# Editing an antibody Fv against a methionine–tRNA ligase

The site on this methionine–tRNA ligase from the Microgenomates group mixes positively charged side chains with methionines, prolines and exposed backbone. A binder must cover the greasy parts without stranding the polar groups between them.

Target sequence: MKKDPITFDQFTALDIRVGYIVDCQRVEGSEKLLLSTVDLGADYGTVTILSGIGPWFGPADLKGKKTAFLANLAPRPMMGHISQGMMLLVDAEDDTGKPLIMDLPSDSIPGQILR

Starting Fv: VH: QVQLPESGPRLVKPSETLSLTCSVSGESSEYIIYDDTWIRQHPGKGLEWIGNISDEGVTDYSPSLKTRLTISIDTSKNQFYLRLNSATAADTAVYYCARDEVDFLGLNAFGQEMDVWGQGTTVTVSS VL: DIVMTQSPLSLPVTPGEPASISCRSSQSLVFLKGLNVLDWYLQKPGQSPQLLIYLSMNRSSGVPDRFSGSGSGTYFTLKISRVEAEDVGVYYCMQTLQVPYTFGQGTKVEIK

Backbone model:
């Protein structure tokens, strides 16, 4: 289903950038949430990001990956943690609901902007 | 909109168990992560946190109530419960339930919910 | 326990004028990197509480921009730039950094 058009100004408000997952852990008492420590480059530094991908992925699947993040999402407290952004994922094509983690070029660096 | 009516007996005798149900209704995603809270307000006083429970059953209890307190959840009925044993007159209050939720498949902009409270129910503990 | 102390406890206001409420905590509310776990609620007469501000400075959805929060560590302020009649009620600060979560005593805002 196609979404409604947006303006260029609406798109440029998003800070989408390369992030490097320095560490990842399960949120205690949650099967749904992983907590990633993510390097988003010099200006954002290292932040914490919650992702609802725990049913399909473990910390070892995420640690060490470079992928895309929305960096300027308002902080969201949940389950004793604060999410300071959002991992961008490829949505599931099948009934499992399992998303795909996007691979980025090996020469990309944390903090580089996606446009 | 999400609504959280509280229900249960309004009059409880001393030493008996105070039991309340919070029923969550209205538009809500089936793929949510939530944290449900009980809060009370004594007559003419401020607010007191009682405890909370997550959608996966993880609880935190006020230490002053912990020995008498059980909070539980039934996700299939979209309900959560308060049981406070050995009630005394000091437990007379308006009891509120509240939910903080997020759509975990849309841990993006859509589906964020604000802290939503029930209307409150008065429980009197009296002989 | 973290004790939350509000000032003033009663705040008579004239519509159109600014108002300011302070909240002090007995311990620092810093979670990490300047994130302070301090919320503000308003309980209008005859209603349940409603969230105004979370993480010390973020407005909850639908809250007018005349409400703003600030502060860090142990001292926090809620400001209303131009008080309206609908802003009357009792304002509470709350910490959710550690169990037990605790509220301030409340500040009753009412029209002079």
């Amino acid at each position: 289903m196609k979404k409604d058009p947006i303006t260029f100004d609406q798109f440029t408000a998003l800070d989408i950038r390369v992030g490097y997952i320095v560490d990842c852990q399960r949120v205690e008492g949650s099967e749904k949430l992983l907590l990633s420590t993510v390097d988003l480059g010099a200006d954002y530094g290292t932040v914490t990001i919650l992702s609802g991908i725990g049913p399909w992925f473990g910390p070892a699947d995420l640690k060490g990956k470079k992928t895309a993040f929305l960096a300027n999402l308002a902080p969201r407290p949940m389950m004793g943690h604060i999410s300071q952004g959002m991992m961008l994922l490829v949505d599931a094509e099948d009934d499992t609901g399992k998303p795909l983690i996007m691979d980025l070029p090996s020469d990309s660096i944390p903090g580089q902007i996606l446009r | 909109q999400v609504q959280l009516p509280e229900s249960g007996p309004r009059l409880v005798k001393p030493s008996e168990t105070l039991s309340l149900t919070c029923s969550v209704s209205g538009e809500s995603s089936e793929y949510i992560i939530y944290d449900d809270t009980w809060i009370r307000q004594h007559p003419g006083k401020g607010l007191e946190w009682i405890g909370n429970i997550s959608d996966e059953g993880v609880t935190d209890y006020s230490p002053s109530l912990k020995t008498r307190l059980t909070i539980s959840i039934d996700t299939s009925k979209n309900q959560f419960y308060l049981r406070l044993n050995s009630a005394t007159a000091a437990d007379t209050a308006v009891y509120y339930c509240a939910r903080d939720e997020v759509d975990f498949l849309g841990l993006n902009a859509f589906g964020q919910e604000m802290d939503v409270w029930g209307q409150g129910t008065t429980v009197t503990v009296s002989s | 326990d973290i004790v939350m102390t509000q000032s003033p406890l009663s705040l008579p206001v004239t519509p159109g004028e600014p108002a300011s409420i302070s909240c002090r905590s007995s311990q620092s509310l810093v979670f990490l990197k300047g994130l302070n776990v301090l919320d503000w609620y308003l309980q209008k007469p005859g209603q349940s509480p409603q969230l105004l501000i979370y993480l010390s400075m973020n407005r909850s959805s639908g809250v007018p921009d005349r409400f703003s929060g600030s502060g860090s560590g142990t001292y926090f302020t809620l400001k209303i730039s131009r008080v309206e009649a609908e802003d009357v009620g009792v304002y509470y600060c709350m910490q959710t950094l550690q169990v037990p979560y605790t509220f301030g005593q409340g500040t009753k805002v009412e029209i002079k």

Structures and the effects of edits are all inferred from computed models, not measured. Numbering runs sequentially along each chain, and the parent sequence is the best design so far.

At the start, heavy-chain Asp55 and Asp100 form salt bridges with target Lys32 and Arg76, respectively. The light chain lies against target Pro75, Pro77 and Ile82.

## Heavy-chain Phe33 and Asn105, light-chain Gln33

Judged against the parent sequence, phenylalanine in place of heavy-chain Ile33, asparagine in place of heavy-chain Leu105 and glutamine in place of light-chain Lys33 confer diminished predicted binding. The ring trades target Lys32 for Met79, Asn105 makes no lasting contact, and Gln33 hydrogen-bonds to target Gln84. Light-chain contacts with target Pro77 and Ile82 are lost, perhaps outweighing the gains.

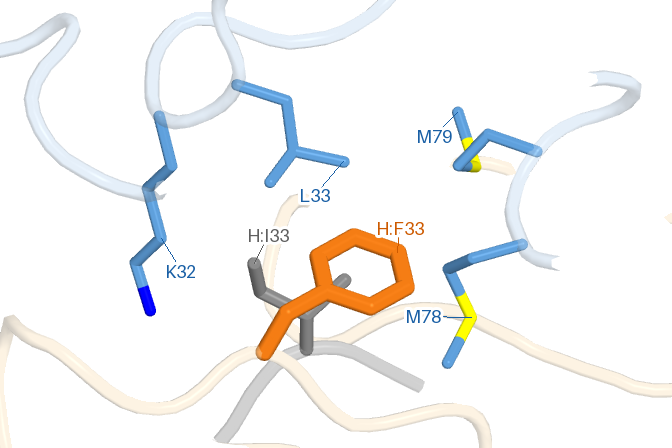
Phenylalanine in place of heavy-chain Ile33 near target Lys32, Leu33, Met78 and Met79, with the old side chain gray, the new orange and the target blue. Throughout, dashed lines are the polar contacts of just the one model drawn; the description keeps to bonds found in a majority of the models.

## Heavy-chain Thr33, light-chain Phe35 and Thr54

Once threonine is introduced in place of heavy-chain Ile33 and light-chain Tyr54, with phenylalanine in place of light-chain Leu35, the modelled interaction weakens. Phe35 adds target Pro75, but the shorter threonines give up target Lys32 and Pro77, respectively, and the binder shifts.

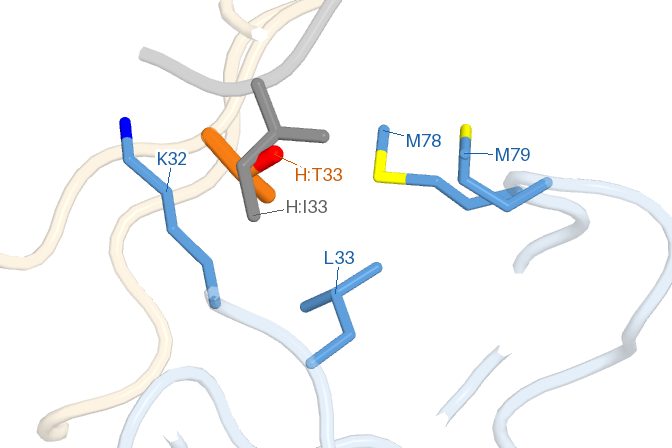
Threonine in place of heavy-chain Ile33, with target Lys32, Leu33, Met78 and Met79.

## Heavy-chain Leu100 and Ile104

Leucine in place of heavy-chain Asp100 and isoleucine in place of Phe104 are predicted to strongly disfavor complex formation. The mutant has no reliable placement. Leucine cannot pair with target Arg76, and the ring against target Gly52 is gone; either could matter.

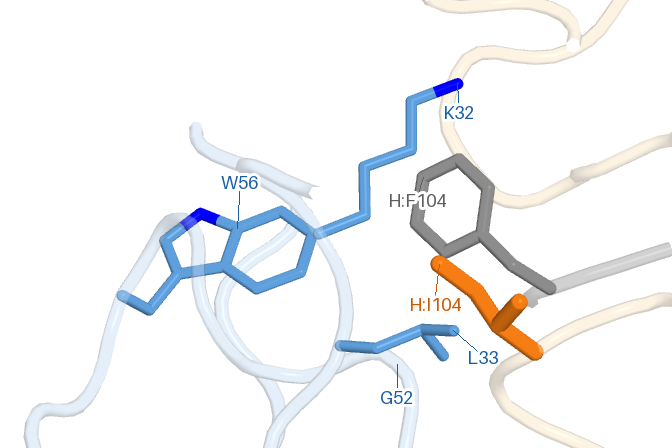
Isoleucine in place of heavy-chain Phe104, with target Lys32, Leu33, Gly52 and Trp56.

## Heavy-chain Val104, light-chain Gln33

Valine in place of heavy-chain Phe104 and glutamine in place of light-chain Lys33, compared with the parent sequence, are predicted to reduce affinity. Valine still meets target Gly52, though with less surface to offer. Gln33 only grazes the target, and light-chain Tyr54 leaves target Pro77.

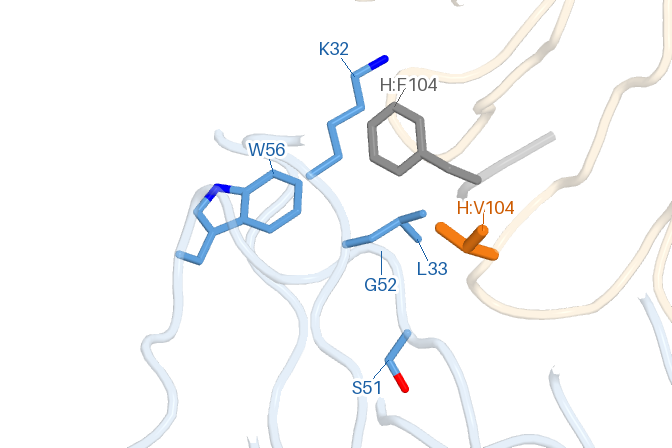
Valine in place of heavy-chain Phe104, with target Lys32, Leu33, Ser51, Gly52 and Trp56.

## Heavy-chain Met33 and Ile108, light-chain Gln33

For methionine in place of heavy-chain Ile33, isoleucine in place of heavy-chain Asn108 and glutamine in place of light-chain Lys33, predicted binding is far lower. The complex is too uncertain to interpret. Only Ile33 had substantial contacts, making it a plausible but unproven cause.

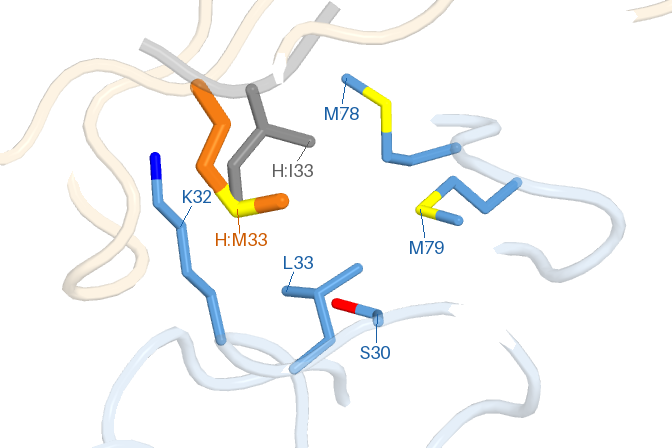
Methionine in place of heavy-chain Ile33, with target Ser30, Lys32, Leu33, Met78 and Met79.

## Heavy-chain Leu33, Ile55 and Glu107

Leucine in place of heavy-chain Ile33, isoleucine in place of Asp55 and glutamate in place of Leu107 are annotated as strongly affinity-reducing in prediction. No dependable arrangement emerges. Removing the acid that pairs with target Lys32 may contribute.

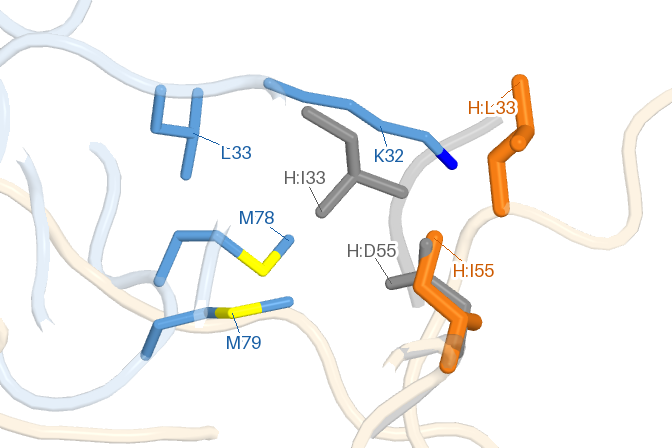
Leucine and isoleucine in place of heavy-chain Ile33 and Asp55, overlaid on the parent pose, with target Lys32, Leu33, Met78 and Met79.

## Light-chain Tyr58

Judged against the parent sequence, tyrosine in place of light-chain Asn58 confers improved predicted binding. Asparagine only brushed target Pro75, whereas tyrosine rests on Ala74 and Pro75. Aromatic rings sit well against proline, which probably offsets heavy-chain Glu56 loosening from target Glu31 and Lys32. The edit is carried forward.

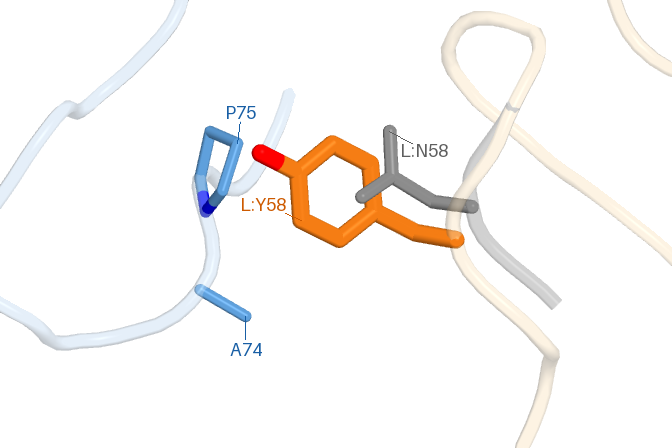
Tyrosine in place of light-chain Asn58, with target Ala74 and Pro75.

## Heavy-chain Asn104 and Glu107, light-chain Lys35

Once asparagine in place of heavy-chain Phe104, glutamate in place of heavy-chain Leu107 and lysine in place of light-chain Leu35 are introduced, the modelled interaction weakens sharply. No binding mode is well defined. The old side chains covered target Trp56, Leu89 and Ile82, respectively, greasy surfaces that polar replacements probably suit poorly.

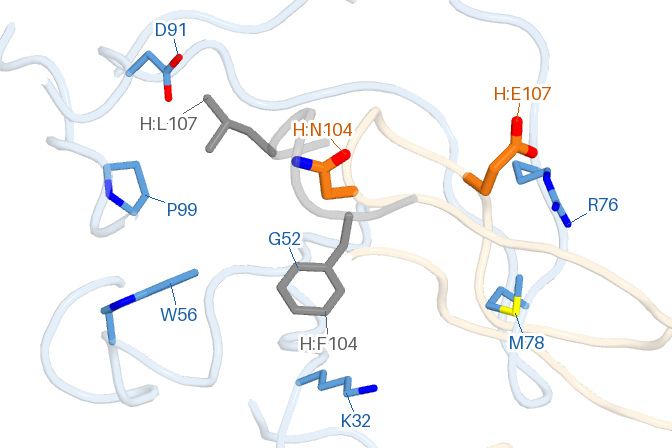
Asparagine and glutamate in place of heavy-chain Phe104 and Leu107, overlaid on the parent pose, with target Lys32, Gly52, Trp56, Arg76 and Met78.

## Heavy-chain Asn54, light-chain Trp37

Asparagine in place of heavy-chain Ser54 and tryptophan in place of light-chain Val37 likely favor complex formation, by prediction. Asn54 keeps target Met79 and adds a hydrogen bond to the Gly29 backbone. Where valine scarcely reached target Ile82, the broad indole spans Gly80, His81 and Ile82, although light-chain Leu35 loses contact. Either edit could be responsible, and both join the parent sequence.

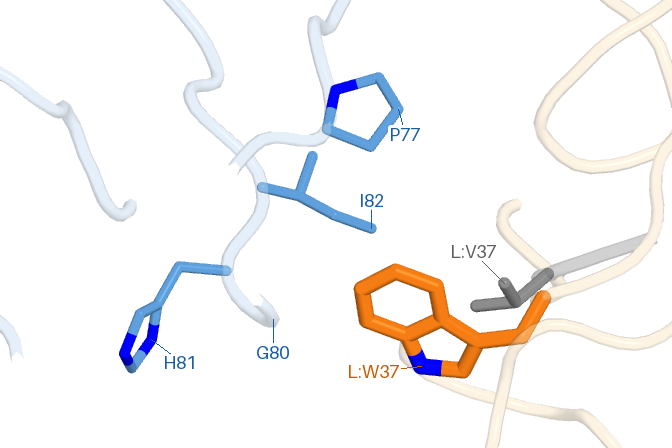
Tryptophan in place of light-chain Val37, with target Pro77, Gly80, His81 and Ile82.

## Heavy-chain Val107, light-chain Ser54 and Glu55

Valine in place of heavy-chain Leu107, serine in place of light-chain Tyr54 and glutamate in place of light-chain Leu55 are predicted to greatly reduce affinity. The mutant's position is unresolved. Leu107 was peripheral, so stripping nonpolar cover from target Pro75, Pro77 and Ile82 seems the likelier cause.

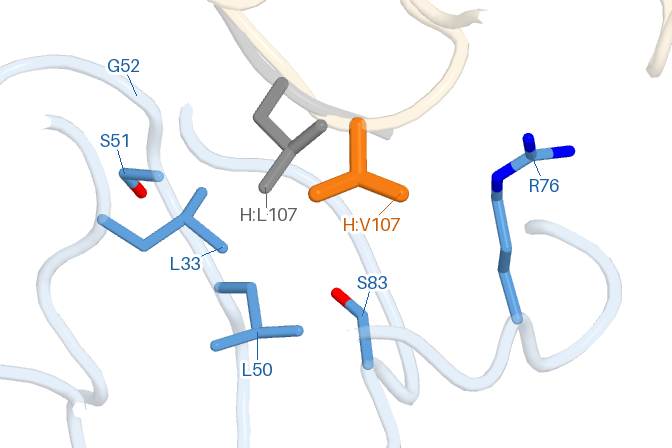
Valine in place of heavy-chain Leu107, with target Leu33, Leu50, Ser51, Gly52, Arg76 and Ser83.

## Heavy-chain Ile107, light-chain Asn31 and Phe37

For isoleucine in place of heavy-chain Leu107, asparagine in place of light-chain Phe31 and phenylalanine in place of light-chain Trp37, computed binding is much lower. Ile107 finds target Leu89, but Asn31 lets go of target Ile82 and the smaller Phe37 misses Gly80 and His81. Thinner coverage of this stretch may be responsible.

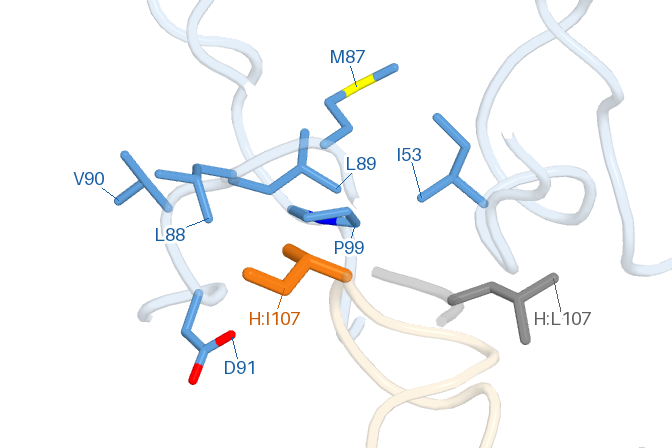
Isoleucine in place of heavy-chain Leu107, the parent overlaid on the new pose, near target Ile53, Leu88, Leu89 and Pro99.

## Heavy-chain Tyr100

Tyrosine in place of heavy-chain Asp100 is annotated as affinity-reducing in prediction. It hydrogen-bonds to the target Pro77 backbone and leans on Met78. That apparently fails to repay the lost salt bridge to target Arg76 and the lost hydrogen bond between that arginine and the heavy-chain Glu101 backbone.

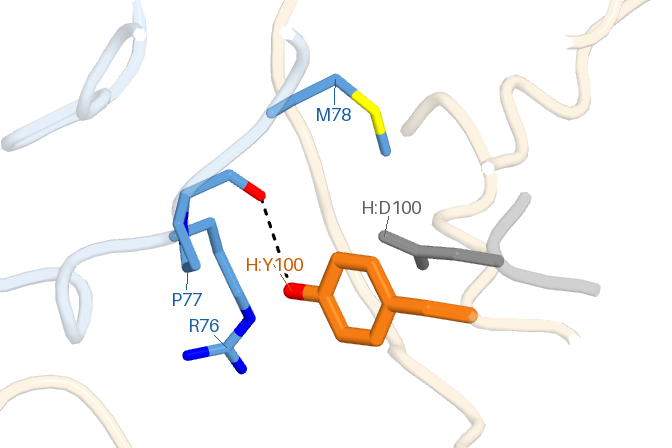
Tyrosine in place of heavy-chain Asp100, with target Arg76, Pro77 and Met78.

## Light-chain Thr55

Judged against the parent sequence, threonine in place of light-chain Leu55 confers greatly diminished predicted binding. Leucine bridges target Pro75, Pro77 and Ile82, while the shorter, more polar threonine keeps only Pro77. As a lone edit, it points directly to a need for hydrophobic reach here.

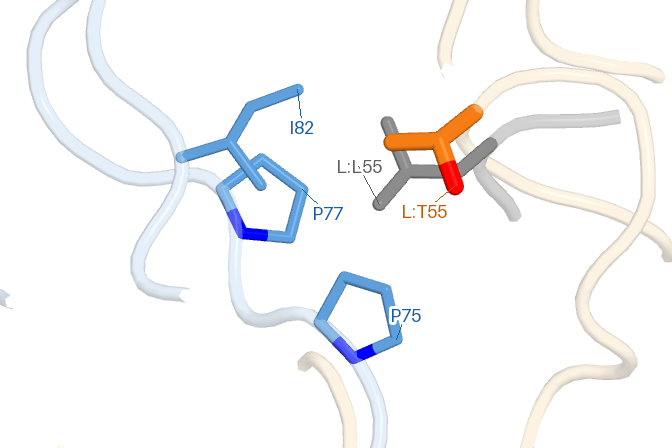
Threonine in place of light-chain Leu55, with target Pro75, Pro77 and Ile82.

## Heavy-chain Tyr100 and Thr106

Once tyrosine in place of heavy-chain Asp100 and threonine in place of Gly106 are introduced, the modelled interaction weakens. Tyr100 again exchanges target Arg76 for Pro77 and Met78, and Thr106, like the glycine, stays unengaged. Heavy-chain Glu113 takes over the salt bridge, without rescuing the mutant.

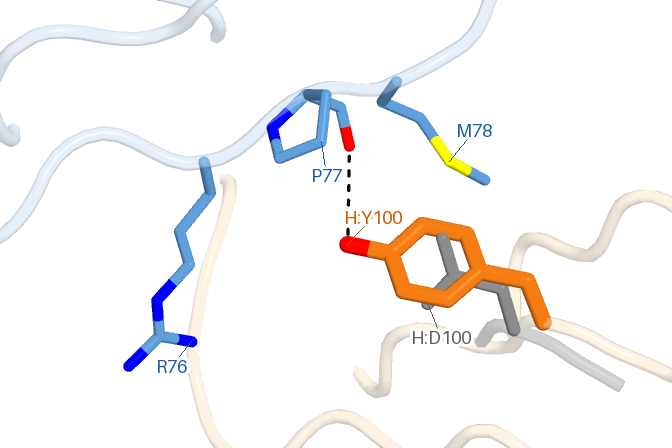
Tyrosine in place of heavy-chain Asp100, beside target Arg76, Pro77 and Met78.

## Heavy-chain Arg33, Tyr35 and Asp101

Arginine in place of heavy-chain Ile33, tyrosine in place of Asp35 and aspartate in place of Glu101 are expected to strongly disfavor complex formation. No trustworthy pose results. Arginine would bring positive charge beside target Lys32 and into a greasy patch, a possible cause.

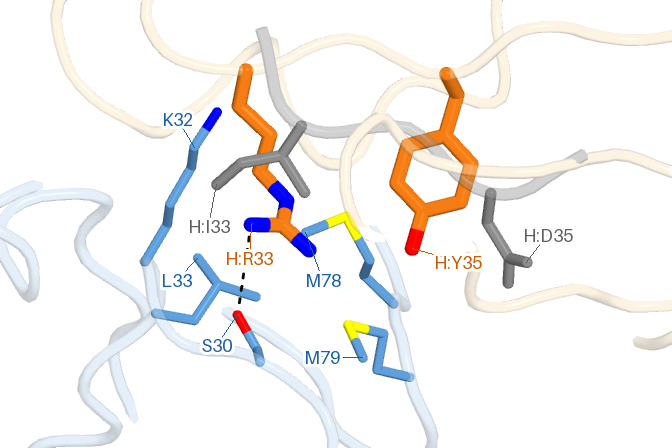
Arginine and tyrosine in place of heavy-chain Ile33 and Asp35, with target Ser30, Lys32, Leu33, Met78 and Met79.

## Heavy-chain Arg34 and Val55

Arginine in place of heavy-chain Tyr34 and valine in place of Asp55, compared with the parent sequence, are predicted to reduce affinity severely. Docking is again uncertain. Target Lys32 loses its acidic partner as the binder gains positive charge, and both may hurt.

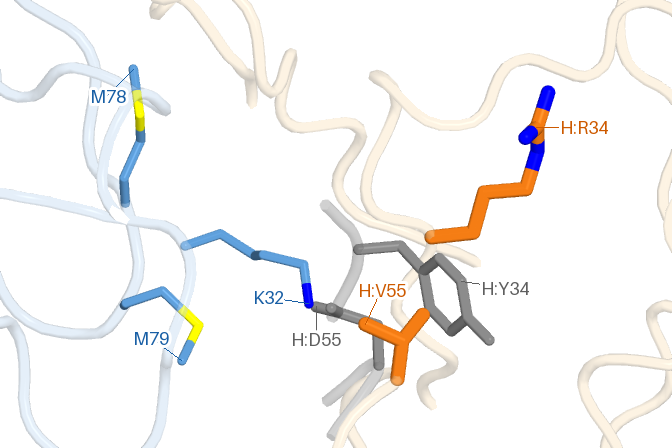
Arginine and valine in place of heavy-chain Tyr34 and Asp55, with target Lys32, Met78 and Met79.

## Heavy-chain Tyr100, light-chain Asp31 and Phe35

For tyrosine in place of heavy-chain Asp100, aspartate in place of light-chain Phe31 and phenylalanine in place of light-chain Leu35, predicted binding is higher. Tyr100 gives up the salt bridge, keeps its backbone hydrogen bond and now lies on target Pro77 as well as Met78. Asp31 largely releases target Ile82, while Phe35 covers Pro75, Ile82 and Gln84. Since Tyr100 alone fared worse, the light-chain edits appear to matter, though neither is isolated. All three are kept.

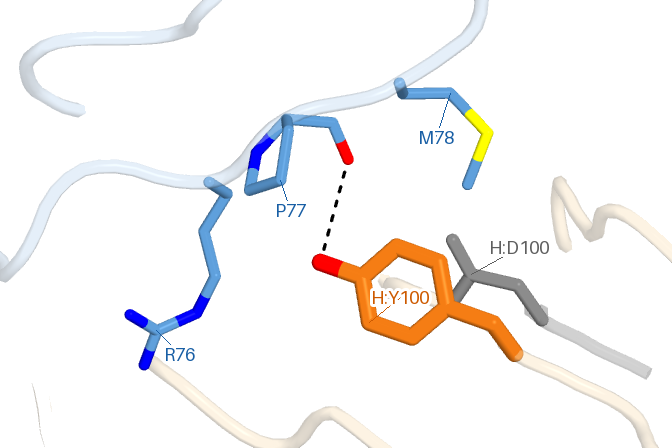
Tyrosine in place of heavy-chain Asp100, next to target Arg76, Pro77 and Met78.

## The resulting design

The best design carries heavy-chain Asn54 and Tyr100 with light-chain Asp31, Phe35, Trp37 and Tyr58. Its interface is modelled confidently, and its predicted binding is far better than at the start.

Final Fv: VH: QVQLPESGPRLVKPSETLSLTCSVSGESSEYIIYDDTWIRQHPGKGLEWIGNINDEGVTDYSPSLKTRLTISIDTSKNQFYLRLNSATAADTAVYYCARYEVDFLGLNAFGQEMDVWGQGTTVTVSS VL: DIVMTQSPLSLPVTPGEPASISCRSSQSLVDLKGFNWLDWYLQKPGQSPQLLIYLSMYRSSGVPDRFSGSGSGTYFTLKISRVEAEDVGVYYCMQTLQVPYTFGQGTKVEIK

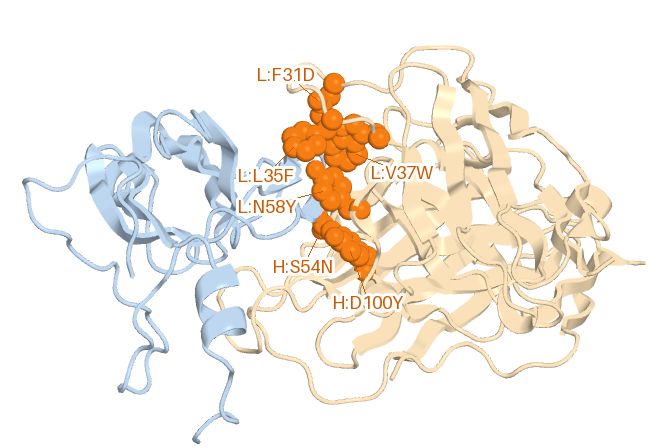
The final complex, target pale blue and binder pale orange, with changed side chains as orange spheres.

## What the target wants

The predictions favor broad nonpolar cover over target Pro75, Pro77 and Ile82: leucine at light-chain 55, with aromatics at light-chain 35, 37, 54 and 58. Lone edits support Leu55 and Tyr58 most directly.

On the heavy chain, they favor Asp55 opposite target Lys32, Ile33 against target Leu33 and Met78, and Phe104 against the target's Leu50–Gly52 stretch, although these were only changed alongside other positions. Heavy-chain 100 prefers aspartate opposite target Arg76, with tyrosine favored only in company with the light-chain 31 and 35 edits.

The predictions argue against shrinking the central hydrophobic side chains, making them polar, or leaving target Lys32 without an acid.